Side-chain changes in a minibinder against glycine cleavage system H protein

The target was glycine cleavage system H protein: MTEIYFSKDHEWIKVDGDEGTVGITTHAQEQLGDVVFVELPEVDAEFAKGDEVAVVESVKAASEIYAPVSGTIIAVNEVLGEEPGKVNASPEDDGWFFKIKINDKGDLSDLMGEDAYKDLTSD

The starting minibinder was: SEARGYERLREILRAEGMPEDEQMEKLRAFAERAPKRRERRRRQRQRRLERRTGLGPSARRRRRR

Predicted structure:
Amino acid sequence: MTEIYFSKDHEWIKVDGDEGTVGITTHAQEQLGDVVFVELPEVDAEFAKGDEVAVVESVKAASEIYAPVSGTIIAVNEVLGEEPGKVNASPEDDGWFFKIKINDKGDLSDLMGEDAYKDLTSD
Amino acid sequence: SEARGYERLREILRAEGMPEDEQMEKLRAFAERAPKRRERRRRQRQRRLERRTGLGPSARRRRRR
Repeated sequence: MTEIYFSKDHEWIKVDGDEGTVGITTHAQEQLGDVVFVELPEVDAEFAKGDEVAVVESVKAASEIYAPVSGTIIAVNEVLGEEPGKVNASPEDDGWFFKIKINDKGDLSDLMGEDAYKDLTSD
Repeated sequence: SEARGYERLREILRAEGMPEDEQMEKLRAFAERAPKRRERRRRQRQRRLERRTGLGPSARRRRRR
């Protein structure tokens, strides 16, 4: 069963076993506006939790995407190089950025579940 | 690619009817981030090399007592 977690920096991670798929939330996508460029990490690159892994650039701003967990990149969503607007159209599904092999699932304990994240982004 | 990103930005700004001087400001800002994008790629490449060889800052810190 896949579990989903959220960071305070508006990343989501869908965890299946030792693998996580990472992207930005619908909230983050709405704040950014139209995405024009995505810079993805290299496969096999290693990151510590909180390291800058990717960048999303929109008509409004450029924002860093941070590693929600320590791990090694095992895949990147190369379609975003050709169709960066996929981030806007499907931020929490087809608009994923990278997949990471999770070093220590204890890193997930600092992240939010869906209800906590809704509380963070509510007004 | 950066070139495609630049053109996409330009297309969106023009379609929104943004005044030309504002379009140029946003396009300039996009282009001016290129050094930061190159440095980011350089850091990632260097970090991969360092983890394979043990020659990075983290490796140097481990050798200090």

All structures and binding effects described here were computed, and none has been checked by experiment.

The first variant changed binder R to E at position 4, and computed binding stayed about level. In the first helix, R4 had formed a salt bridge with target E82, whereas the glutamate only grazed target G81. Binder R8 rearranged its hydrogen bonds to the target backbone, which may have compensated. The change was not kept.

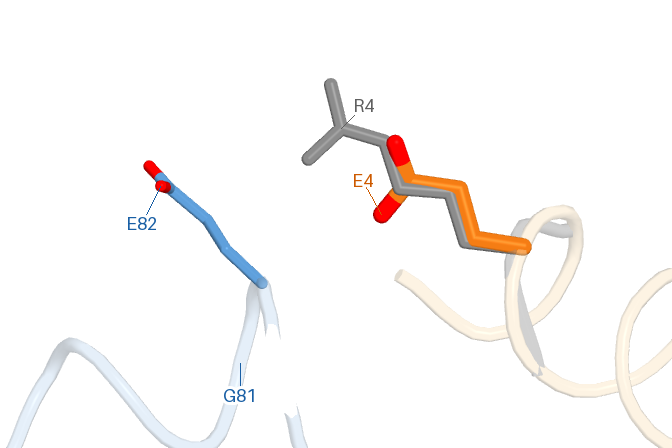
R to E at position 4, with the old side chain in gray, the new one in orange, and target G81 and E82 in blue. Here and below, any dashes link polar atoms that lie close in one sampled model; the discussion ignores those that don't recur across predictions.

With R to H at position 40 and R to E at position 45, computed binding went down. In the second helix, R40 had paired with target E39 and E52, and R45 had lightly touched target E42. The variant could not be placed reliably, but removing positive charge beside these acidic residues was a plausible cause.

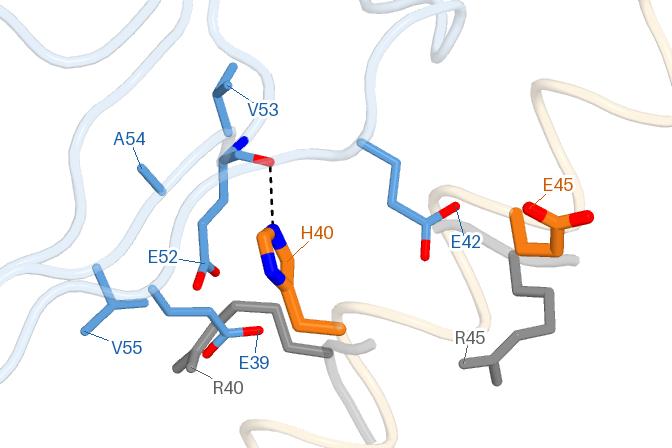
R to H at position 40 and R to E at position 45, near target E39, E42, E52 and V55.

Changing R to W at position 8 and R to V at position 48 left computed binding much the same. The tryptophan still lay against target V36 but lacked the arginine's backbone hydrogen bond. The valine traded a salt bridge with target E42 for contact with target D44. The starting design remained the best so far.

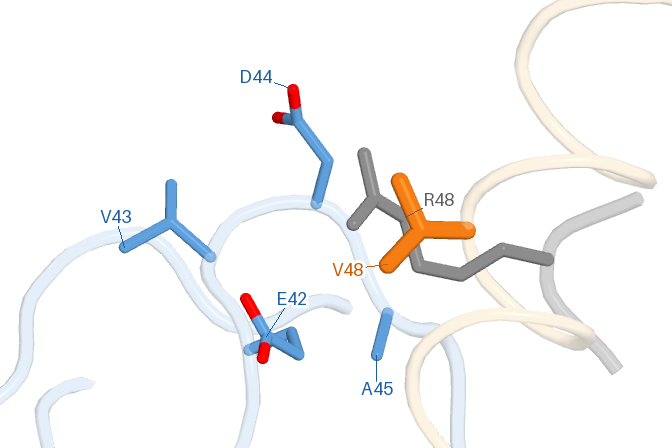
R to V at position 48, beside target E42, V43, D44 and A45.

Next came I to A at position 12, and computed binding went up. The isoleucine had rested against target D34 and V59, while the alanine only brushed target V36 and V59. Binder R8 moved its backbone hydrogen bonding from target V35 to V36 and G81, suggesting that the smaller side chain let the first helix settle differently. This became the best design so far.

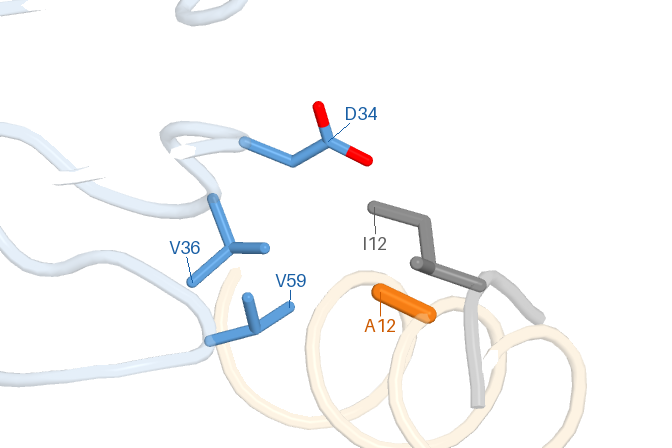
I to A at position 12, with target D34, V36 and V59.

Q to T at position 44, together with R to A at position 48, sent computed binding down. Binder Q44 had contacted target P41, A45 and F47 and hydrogen-bonded to the backbone of target E42, but the threonine touched only E42. The alanine lost the arginine's salt bridge to that same residue and made no lasting contact. The pair was dropped.

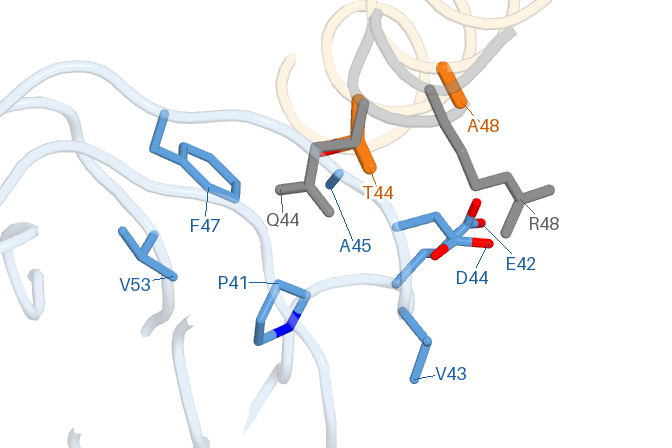
Q to T at position 44 and R to A at position 48, near target P41, E42, D44, A45 and F47.

When Q to T at position 44 was made alone, computed binding fell sharply. No dependable bound arrangement emerged. In this version of the binder, the shorter, branched threonine may have been unable to replace the glutamine's contacts.

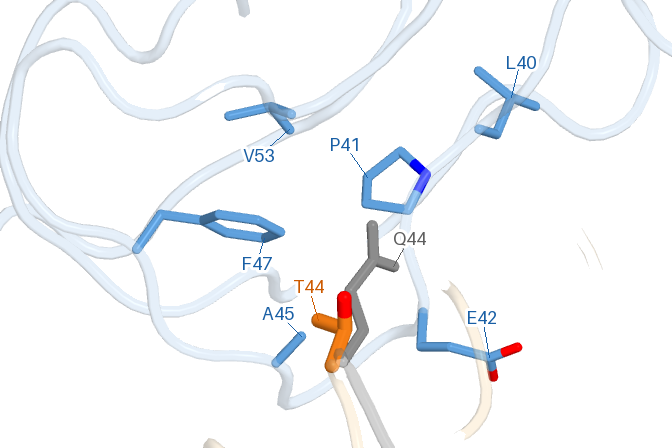
Q to T at position 44, overlaid on the earlier design's pose, with target P41, E42, A45 and F47.

Changing L to F at position 9 drove computed binding far down. The leucine, in the first helix, had nestled against target V36 and V59. The variant's placement was uncertain, but a rigid aromatic ring was probably too bulky for this small hydrophobic patch.

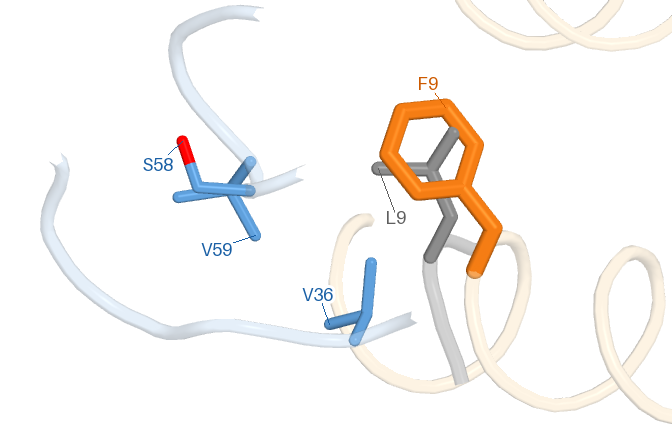
L to F at position 9, beside target V36, S58 and V59.

On its own, R to A at position 48 made little difference to computed binding. The alanine stayed against target D44 while giving up the salt bridge to target E42 and a hydrogen bond to the backbone of target V43. Those polar contacts appeared dispensable, but the change was not adopted.

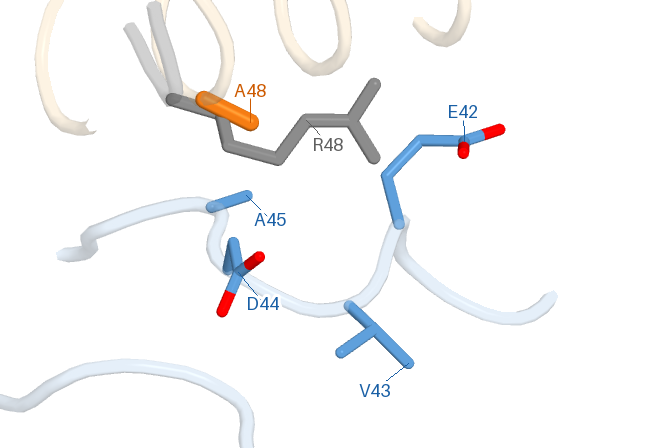
R to A at position 48, with target E42, V43, D44 and A45.

The next variant combined L to A at position 13 with R to A at position 48, and computed binding rose. Either residue at position 13 only skimmed target V59, and binder A48 again met target D44. However, binder A12 and E16 now lay against target V59, and binder K26 hydrogen-bonded to the backbone of target K60. Since the change at position 48 had been neutral alone, trimming L13 probably made the difference, perhaps by allowing a closer approach. Both changes were carried forward.

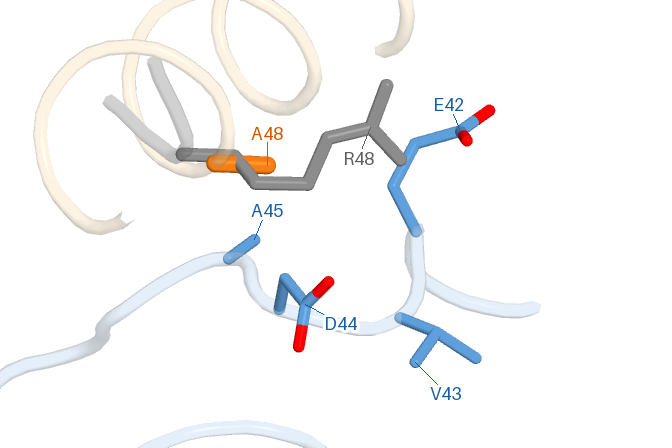
R to A at position 48 in the paired variant, near target E42, V43, D44 and A45.

After G to Q at position 5 and R to N at position 33, computed binding dropped steeply. Binder G5 had sat close to target V36 and F37, and binder R33 had formed a salt bridge with target E57. Crowding and lost charge pairing were both possible, and no trustworthy complex was available to distinguish them.

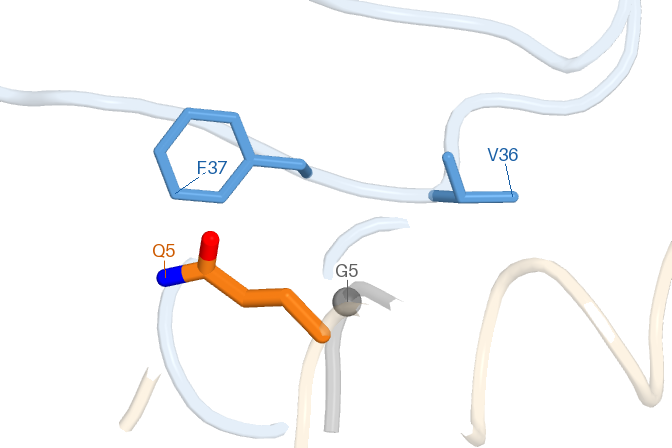
G to Q at position 5, beside target V36 and F37.

R to T at position 37 with Q to L at position 44 took computed binding down a long way. Binder R37 had stretched across target F37 and E39 and paired with target E57. Threonine lacks that reach and charge, and a leucine side chain could not supply the glutamine's hydrogen bond to the backbone of target E42. Either loss may have mattered, but the variant had no reliable pose.

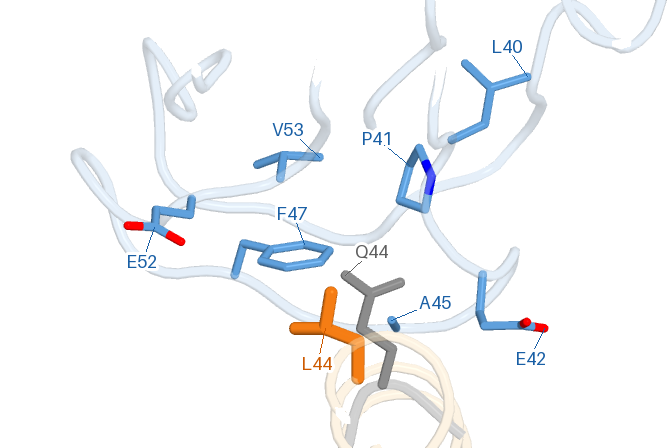
Q to L at position 44, overlaid on the earlier design's pose, with target P41, E42, A45 and F47.

With R to K at position 37, computed binding went down sharply. The lysine kept the contacts with target F37 and E39 and the salt bridge to target E57, so the contacts did not explain the loss. Arginine's flat, broad charged group may have fitted this surface better.

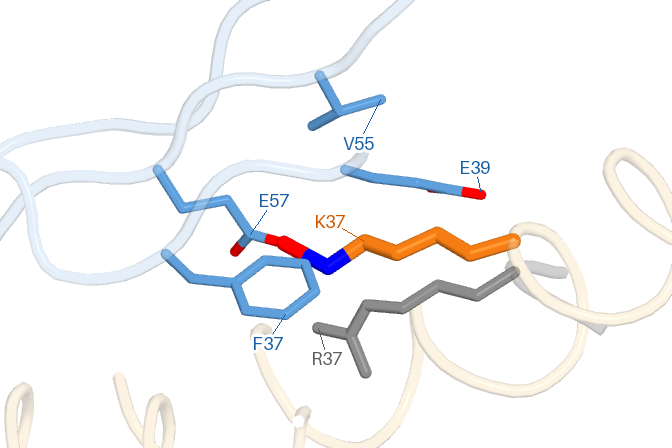
R to K at position 37, among target F37, E39, V55 and E57.

E to K at position 2 and E to L at position 16 together lowered computed binding greatly. The positions still touched target F37 and V59, respectively, but binder R8 and K26 lost hydrogen bonds to the backbone of target V36 and K60. The binder may have shifted, though neither change could be singled out.

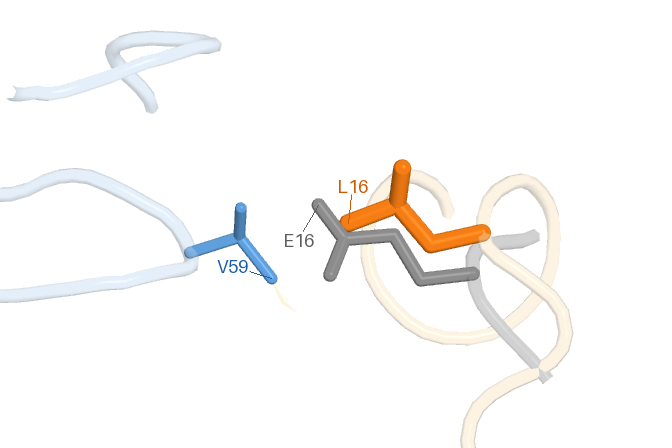
E to L at position 16, next to target V59.

Changing R to V at position 4 brought computed binding down. The salt bridge with target E82 gave way to a glancing contact, and binder R8 lost its hydrogen bond to the backbone of target V36. Glutamate had earlier been tolerated without that bridge, so the effect on R8 or valine's poor fit to helices may have mattered more. R4 was retained.

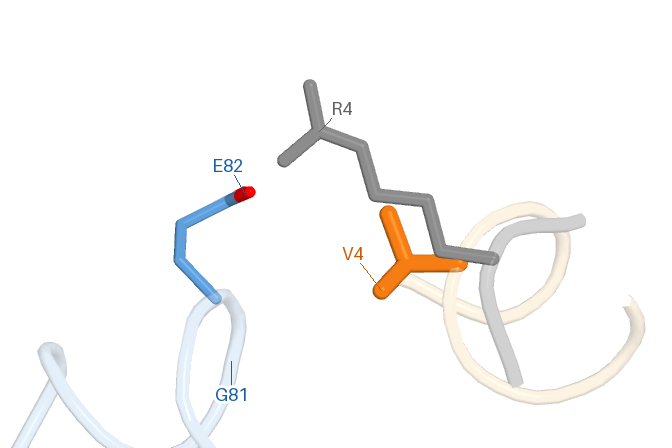
R to V at position 4, near target G81 and E82.

Q to T at position 44 was then paired with A to R at position 59, and computed binding went up. The threonine held on to target P41 and E42, including the backbone hydrogen bond, while position 59, in the binder's third helix, had no stable target contact before or after. Binder R40 and R47 gained salt bridges to target E64 and D51, respectively. Threonine had featured in earlier losses, so the gain may have depended on the alanines now at positions 13 and 48, or on added positive charge attracting an acidic target. This became the best design so far.

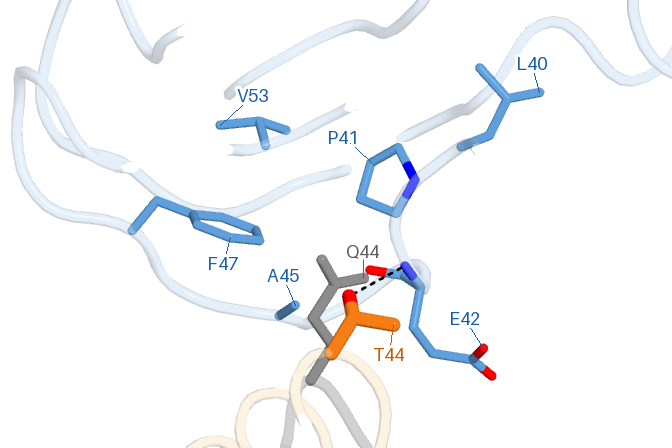
Q to T at position 44, with target P41, E42, A45 and F47.

With R to A at position 51, computed binding rose. The arginine, in the second helix, had made only faint contact with target D44, E46 and T72, whereas the alanine sat against target E46. A compact, helix-favoring residue may have suited this spot better than a long, loosely engaged one. The change was kept.

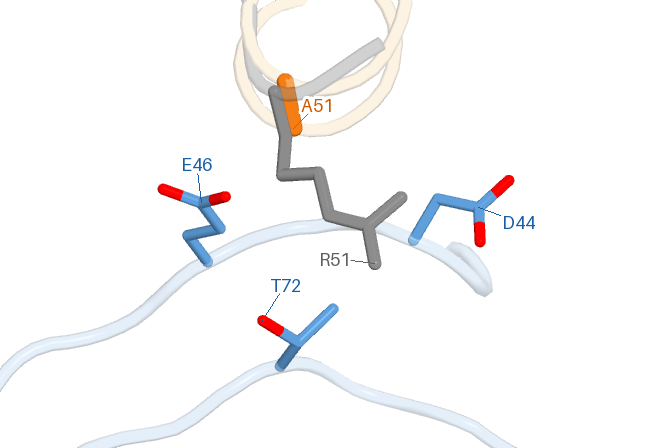
R to A at position 51, near target D44, E46 and T72.

That variant was the best overall, with computed binding far above the start. It carried alanine at positions 12, 13, 48 and 51, threonine at 44 and arginine at 59: SEARGYERLREAARAEGMPEDEQMEKLRAFAERAPKRRERRRRTRQRALEARTGLGPSRRRRRRR

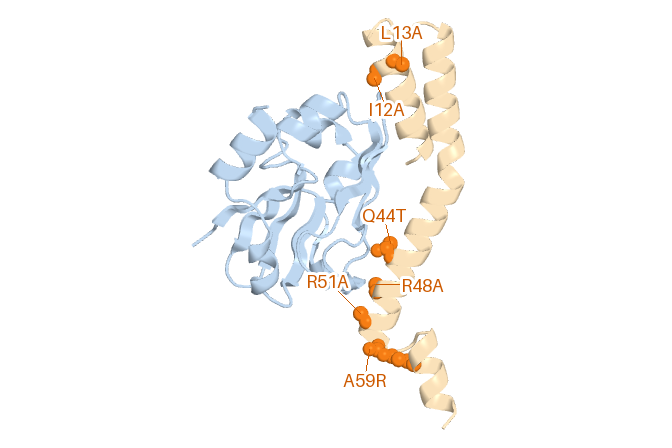
The final complex, with the target in pale blue, the binder in pale orange, and side chains that differ from the start as orange spheres.

The predictions favored a binder that met the target's acidic surface with well-placed arginines: binder R33 and R37 against target E57, binder R40 against target E39 and E52, and binder R47 against target D51. In the first helix, they favored leucine at position 9 against target V36 and V59, with binder R4 pairing with target E82 and binder R8 hydrogen-bonding to the target backbone. Small side chains suited binder positions 12, 13 and 51 and were tolerated at 48. Position 44 did best with a polar residue that hydrogen-bonded to the backbone of target E42, which threonine managed in only one of the settings where it was introduced. The predictions argued against an aromatic ring at position 9, valine at 4 and even lysine at 37, and, less directly, against removing the other central arginines.